Side-chain edits in a nanobody designed against molybdopterin converting factor subunit 1

The target was molybdopterin converting factor subunit 1 from an unclassified Acidocella. The site spanned several strands, part of a helix and nearby loops, including the C-terminal tail.

Target sequence: MRANAMQVLYFAWLRERIGKSAEELELPPGITTPAGLIAWLRTRGPGYEAAFIEDAKIRCAIDQEFQPLDATLDGAKEIAFFPPMTGG

Starting nanobody (VHH) sequence: QVQLQESGGGLVQAGGSLRLSCKASGIDVSKAWNTWYRQAPGKERELVALINRAGRALTVDSVKGRFTISRDNVQNTVYLEMNNLKPEDTAVYYCNAVDYLIAREYWGQGTQVTVSS

A model of the two together, with the target as the first chain:
């Protein structure tokens, strides 16, 4: 079950443009960062392309921890994408 | 069946405070991503605040320092504390839960918040 499978969550306008709030994906080999994943997700269809058009407006959390888009996805089970937000 | 039920909305003067509640049943809020969205007249629904499964809470810039999302796992309830309210905060506020294990999203019915100047 763990052969590159990952849960991917989308919030806000990402969710609206993609048409899903969550999905399980099998990632191609060589995708090791959120930035790489975003690039691949853009190729999946117009909704994904529209959602990920501006990297500067994308933030992520890997396994519940907020991370930059160049962080490692190695061993990750979940990633969430959302707009810029601040912690309390 | 899953239900999310908002309460605590109403009319308030600018500078005032409100606390919204989202009582959940049929889903454990501690095992979901919980969010508050709002939709003002003539505008698109927008994300306001989010709290993840680990309890990490975030808000968007427009409400930074004024709104706080929190969760009470014993009461199975998500809250939005709103302080220093402004007329531009007037909207219908919706709570939302995402159970990522089954890829299901649940919405409350919404509660009206009106901030008068």
């Amino acid at each position: 079950m763990r052969a590159n499978a990952m849960q991917v969550l989308y919030f806000a306008w990402l969710r609206e443009r993609i048409g899903k709030s969550a999905e399980e994906l099998e990632l191609p080999p060589g995708i090791t960062t959120p930035a790489g994943l975003i690039a691949w997700l853009r190729t999946r269809g117009p909704g994904y392309e529209a959602a990920f058009i501006e990297d500067a407006k994308i933030r992520c959390a890997i396994d519940q921890e907020f991370q930059p888009l160049d962080a490692t996805l190695d061993g990750a089970k979940e990633i969430a994408f959302f707009p810029p937000m601040t912690g309390g | 069946q899953v239900q999310l039920q908002e309460s605590g909305g109403g009319l308030v003067q600018a500078g005032g405070s409100l606390r919204l509640s989202c009582k959940a049943s049929g889903i454990d809020v501690s095992k979901a991503w919980n969010t508050w969205y709002r939709q003002a007249p003539g505008k698109e629904r927008e994300l306001v605040a989010l709290i993840n499964r680990a309890g990490r809470a975030l808000t968007v810039d427009s409400v930074k320092g004024r709104f706080t999302i929190s969760r009470d796992n014993v009461q199975n309830t998500v809250y939005l504390e709103m302080n220093n309210l402004k007329p531009e905060d007037t909207a219908v506020y919706y709570c939302n839960a995402v159970d990522y294990l089954i890829a299901r999203e649940y919405w409350g019915q919404g509660t009206q918040v009106t901030v008068s100047s």

All structures and effects on binding described here were computed, not measured. Residues are numbered sequentially along each chain, not by an antibody scheme.

In the starting model, the binder's Trp33 in CDR1 lay against the target's strands. CDR2 met the target's Gln64, Phe66, Phe82 and tail, while CDR3 reached target Gln7, Arg15 and Ala22.

The first mutant combined A54F and L58F in CDR2 and ranked far lower than the start. Phe54 touched only the target's Gln64, as alanine had. Leu58 had nestled among target Phe66, Phe82, Met85 and Thr86, whereas Phe58 lost Phe82 and reached Gly87. The salt bridge from binder Arg53 to target Glu78 also disappeared. Either edit could have been responsible.

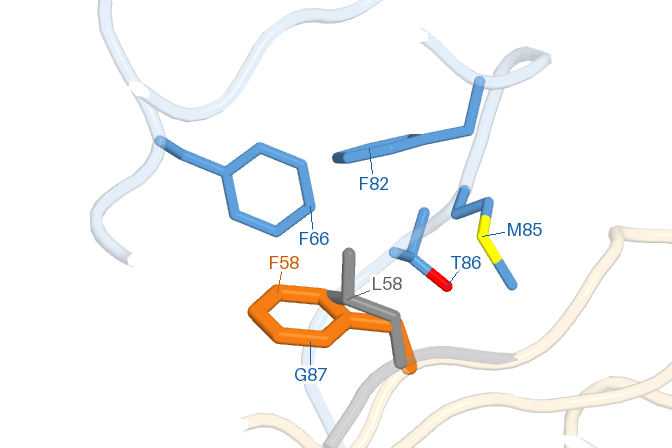
L58F, with the old side chain gray, the new one orange, and target Phe66, Phe82, Met85, Thr86 and Gly87 blue. The close-ups each come from a single predicted structure, whose polar contacts are dashed; the discussion ignores those that don't recur across predictions.

E105D, in CDR3, was predicted to be beneficial and became the running best. Aspartate kept the salt bridge to target Arg15 and the contact with Ser21, although it no longer lay against the arginine. Binder Val98 also gained contact with target Phe11. The shorter side chain may have held the charge pair while letting the loop settle closer.

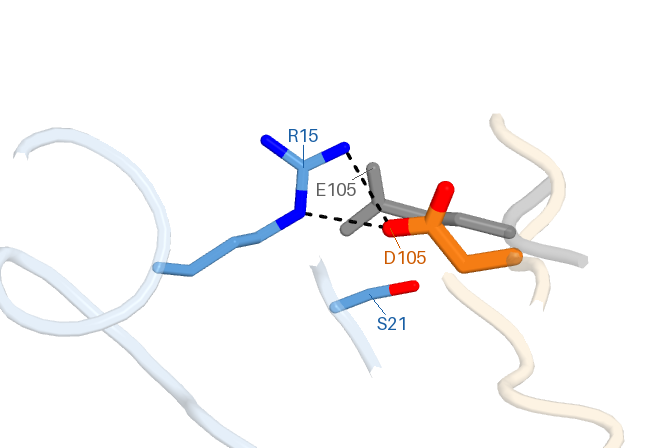
E105D beside target Arg15 and Ser21.

With R53Y in CDR2, the nanobody was far less likely to bind, by the model. Arg53 had made a backbone hydrogen bond to target Gln64 and a salt bridge to Glu78. Tyrosine still touched Gln64 but made neither bond, and a new hydrogen bond from binder Asn52 to Gln64 apparently did not compensate.

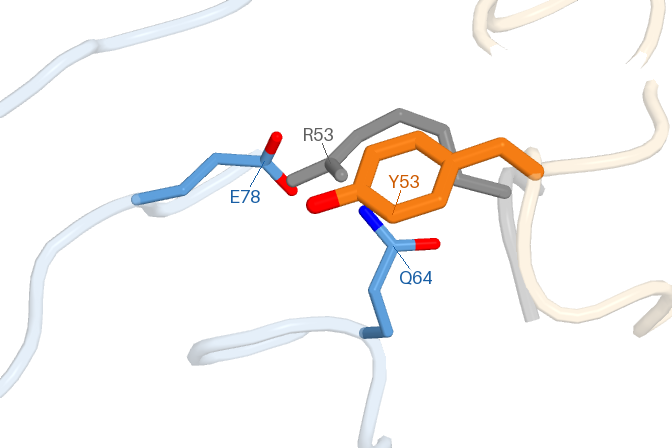
R53Y beside target Gln64 and Glu78.

The pair R53G and A103I was computed to be unfavorable. Gly53 kept the backbone bond to target Gln64 but had no side chain to offer Glu78. In CDR3, Ile103 extended alanine's contact with target Ala22 to Gln7, Glu23 and Glu24, while binder Val98 parted from target Phe11. The lost salt bridge may have outweighed any gain from the broader contact.

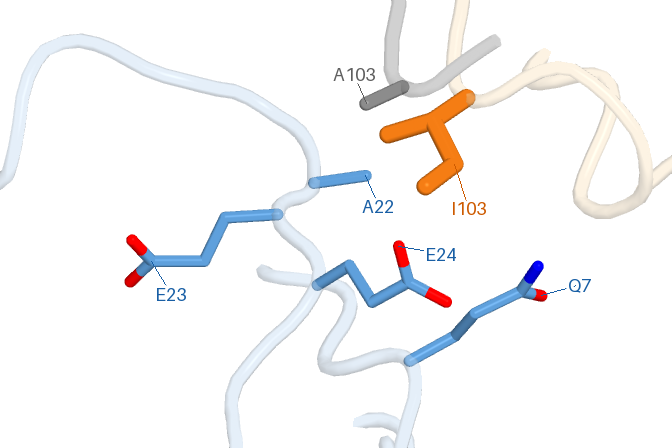
A103I with target Gln7, Ala22, Glu23 and Glu24.

L58I ranked far below the running best. In that design, leucine touched target Phe66, Phe82, Met85, Thr86 and Gly87, of which isoleucine retained only Phe66. The backbone hydrogen bond between binder Thr59 and target Thr86 was lost too. Because these side chains are isomers, shape was the likely cause: branching next to the backbone may have displaced the target's tail.

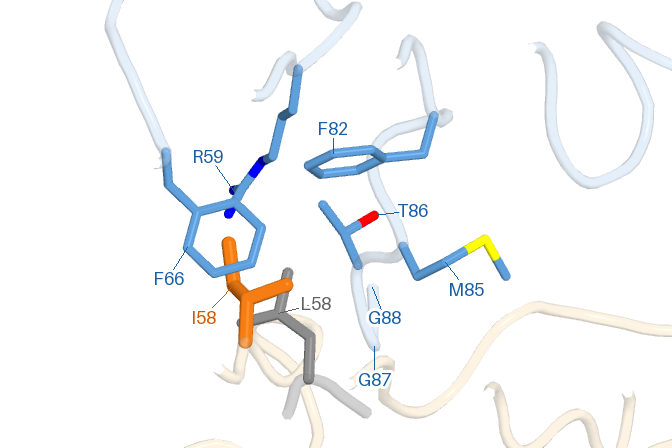
L58I with target Arg59, Phe66, Phe82 and the tail from Met85 to Gly88.

The charge reversal D105R was predicted to be deleterious. Arginine formed a salt bridge with target Glu16, but gave up Ser21 and put a positive charge beside Arg15, aspartate's former partner. Binder Trp107 lost contact with Arg15, as did binder Val98 with target Leu9 and Phe11. Repulsion plausibly unsettled this end of CDR3.

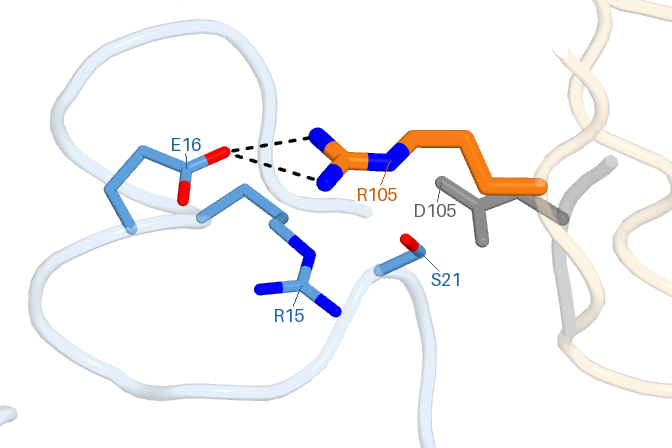
D105R near target Arg15, Glu16 and Ser21.

Together, L58V and D105N were computed to be strongly unfavorable. The shorter Val58 kept target Phe66 and the tail but fell short of Phe82, which binder Leu50 also ceased to touch. Neutral Asn105 hydrogen-bonded to target Ser21 but could not form the salt bridge to Arg15. The costs of lost packing and lost charge could not be separated.

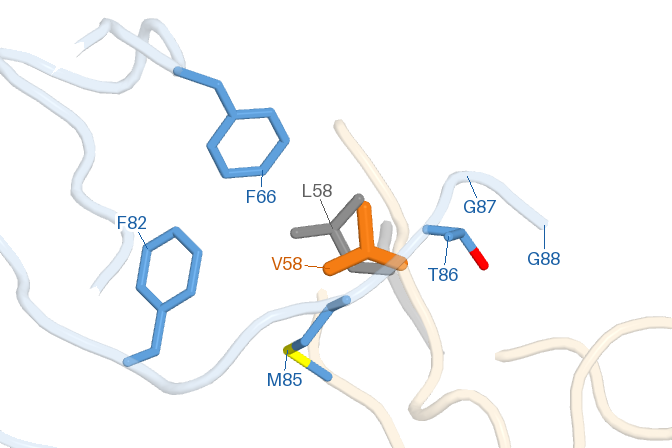
L58V among target Phe66, Phe82 and the tail from Met85 to Gly88.

L58F on its own made binding far less likely, by the model. The ring again kept target Phe66 and the tail while missing Phe82. Binder Trp33 lost target Ala61, and binder Arg56 lost Phe66. This edit thus did not need A54F to lower the ranking, and a rigid aromatic ring seemed a poor match for the space that leucine filled.

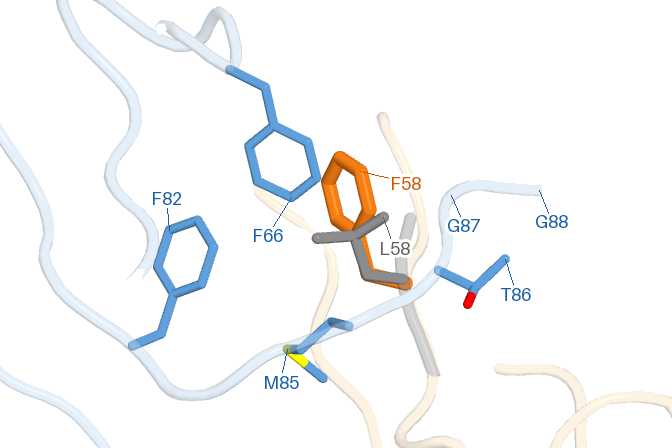
L58F among target Phe66, Phe82 and the tail from Met85 to Gly88.

The R53N mutant ranked lower than the running best. Asparagine preserved both the backbone bond and the packing with target Gln64, and binder Asn52 and Ala54 added hydrogen bonds to that residue. The salt bridge to target Glu78 was gone, however, suggesting that extra neutral bonds were no substitute for the charge pair.

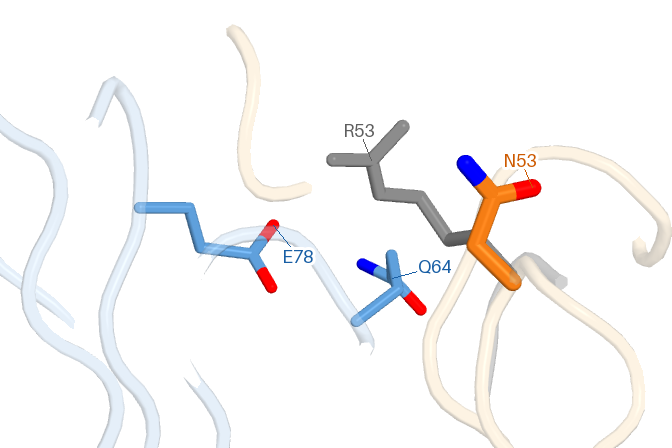
R53N beside target Gln64 and Glu78.

Combining L50M with R53Y in CDR2 was predicted to be deleterious. Met50 kept leucine's contacts with target Phe82 and Met85 and added Phe11. This time Tyr53 touched and hydrogen-bonded to both target Gln64 and Glu78, though without a salt bridge. The drop was smaller than for R53Y alone, so methionine may have softened it.

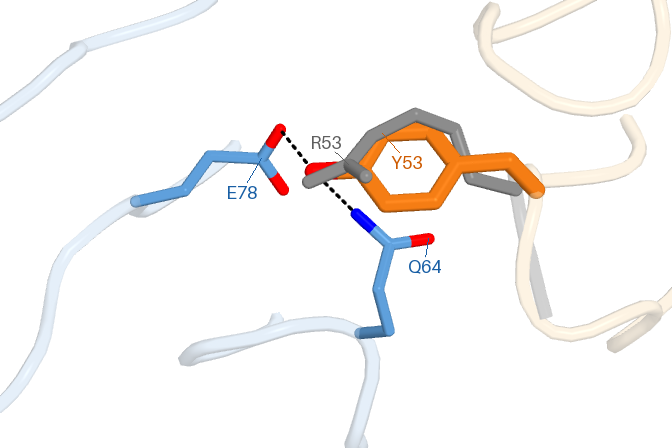
R53Y with target Gln64 and Glu78.

Y100S, in CDR3, was computed to be favorable and joined E105D in the running best. Tyrosine had rested against target Gln7 and Leu9. Serine kept Leu9, released Gln7 and hydrogen-bonded to target Glu78, while binder Trp33 gained contact with target Phe82. A small hydroxyl side chain may have suited this spot by engaging the acid without crowding the strands.

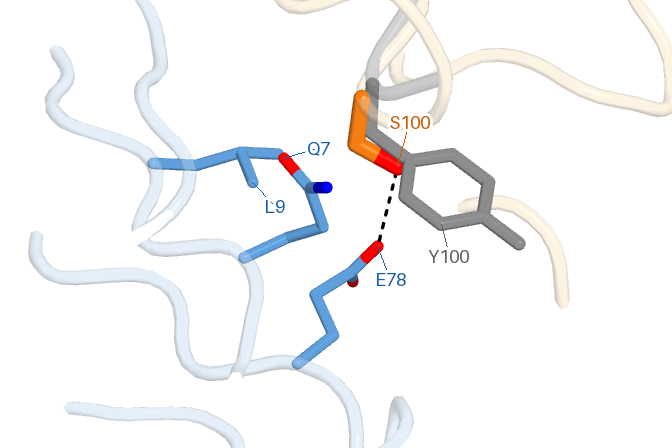
Y100S near target Gln7, Leu9 and Glu78.

A mutant carrying R53S and L101V was less likely to bind, by the model. Ser53 hydrogen-bonded to target Gln64 but lost arginine's packing there and its salt bridge to Glu78. In CDR3, residue 101 only grazed target Gln7, whether leucine or valine. The contacts pointed to position 53, although neither edit was tested alone.

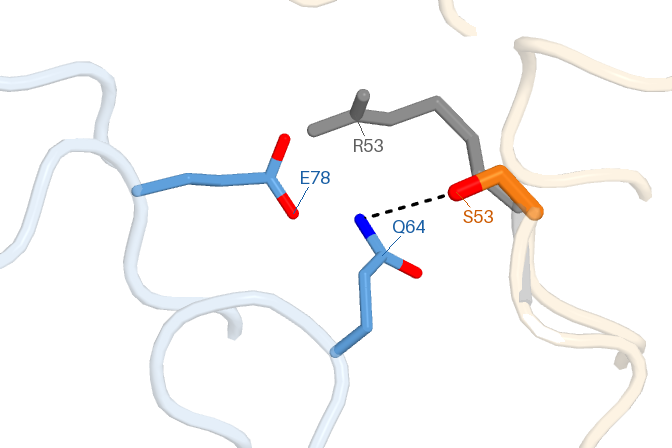
R53S beside target Gln64 and Glu78.

L50H with R53P ranked far lower. The model could not place this mutant reliably on the target, so no new contacts could explain the result. On chemical grounds, histidine would bring a polar ring to target Phe82 and Met85, where leucine had packed, and proline would remove both the charge and the backbone NH of binder Arg53.

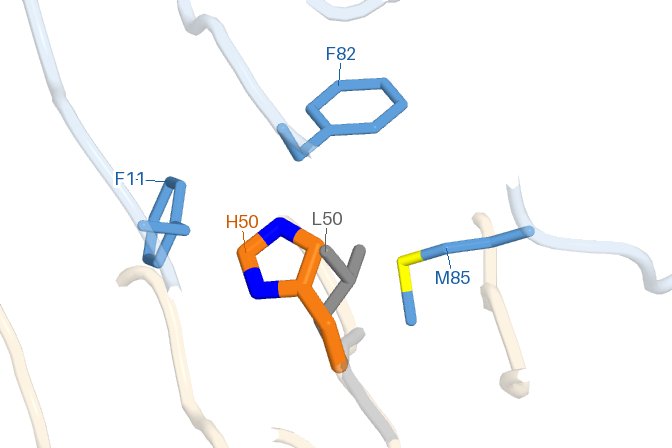
L50H, with the mutant laid onto the earlier design's pose, near target Phe11, Phe82 and Met85.

R53H was computed to be unfavorable. Histidine kept arginine's contacts with target Gln64 and added a hydrogen bond there, but made no salt bridge to Glu78, and binder Trp33 lost target Phe82. Being shorter and mostly uncharged, histidine probably could not serve the acid as arginine had.

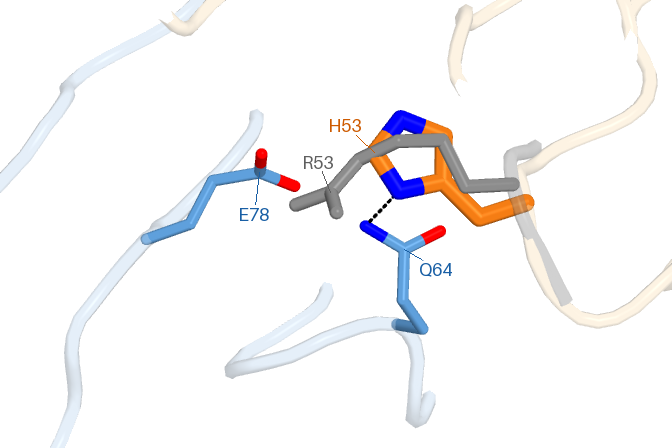
R53H beside target Gln64 and Glu78.

T59S, in CDR2, was predicted to be about neutral and was not carried forward. Both residues made the same backbone-to-backbone hydrogen bond with target Thr86. That bond does not involve the side chain, which probably explains why threonine's methyl group mattered little.

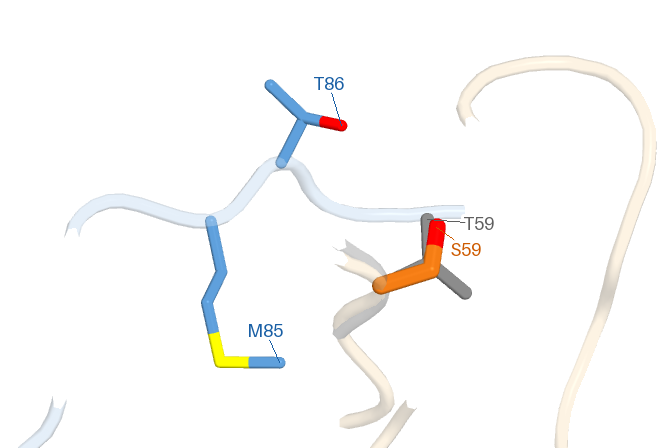
T59S next to target Met85 and Thr86.

With R56G and A103L, the nanobody ranked higher, and both edits entered the running best. In CDR2, Gly56 gave up a salt bridge to target Glu65 and most of the contact with Phe66. Where Ala103 had touched target Ala22 and Glu23, leucine also reached Gln7 and Glu24. Binder Asp105 now hydrogen-bonded to target Ser21 through its backbone instead of its side chain. Broader packing along the strands may have helped, but neither edit could be credited alone.

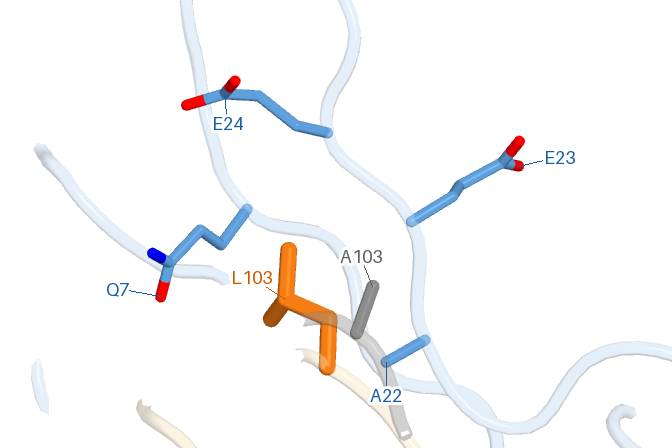
A103L with target Gln7, Ala22, Glu23 and Glu24.

N52H, in CDR2, was predicted to be deleterious. Histidine kept asparagine's hydrogen bond to the backbone of target Gln64, added another to its side chain and reached Phe66. Binder Ala54 also bonded to Gln64, while binder Trp33 lost target Phe82. That loss may have mattered, but the contacts, mostly gains, did not clearly explain the outcome.

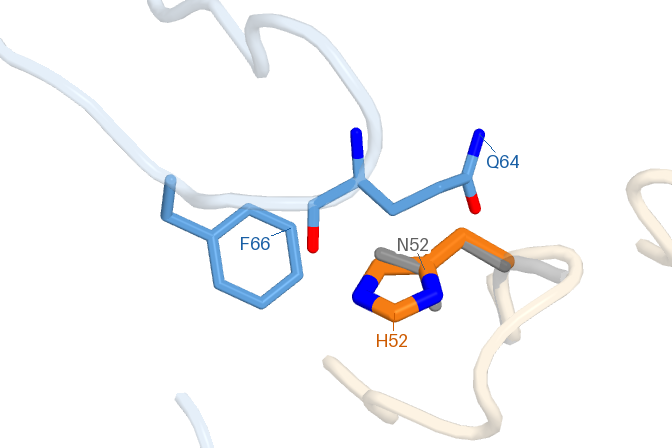
N52H beside target Gln64 and Phe66.

The best design overall carried R56G, Y100S, A103L and E105D. It ranked far higher than the start, and its interface was predicted with confidence.

Final sequence: QVQLQESGGGLVQAGGSLRLSCKASGIDVSKAWNTWYRQAPGKERELVALINRAGGALTVDSVKGRFTISRDNVQNTVYLEMNNLKPEDTAVYYCNAVDSLILRDYWGQGTQVTVSS

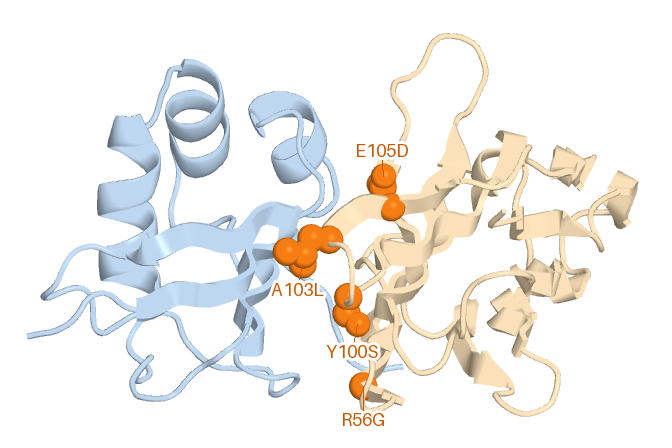
The whole final complex, with the target pale blue, the binder pale orange and the side chains that differ from the start as orange spheres.

The predictions favored a binder that covered the target's hydrophobic Leu9, Phe11, Phe66, Phe82 and Met85, chiefly with its own Trp33, Leu47, Leu50, Leu58 and Val98. Trp33, Leu47 and Val98 were never edited, so their roles rested on contacts alone. Position 58 called for leucine, the only residue tried there that reached target Phe82. Around this core, the model preferred arginine at binder position 53 for target Glu78, aspartate at 105 for target Arg15, asparagine over histidine at 52, and serine over tyrosine at 100. Leucine at 103 was favored in combination with glycine at 56, and position 59 accepted threonine or serine. The predictions argued against aromatic or beta-branched residues at 58, removing the charge at 53, or placing a positive charge at 105, and extra hydrogen bonds to target Gln64 never sufficed to raise a design's rank.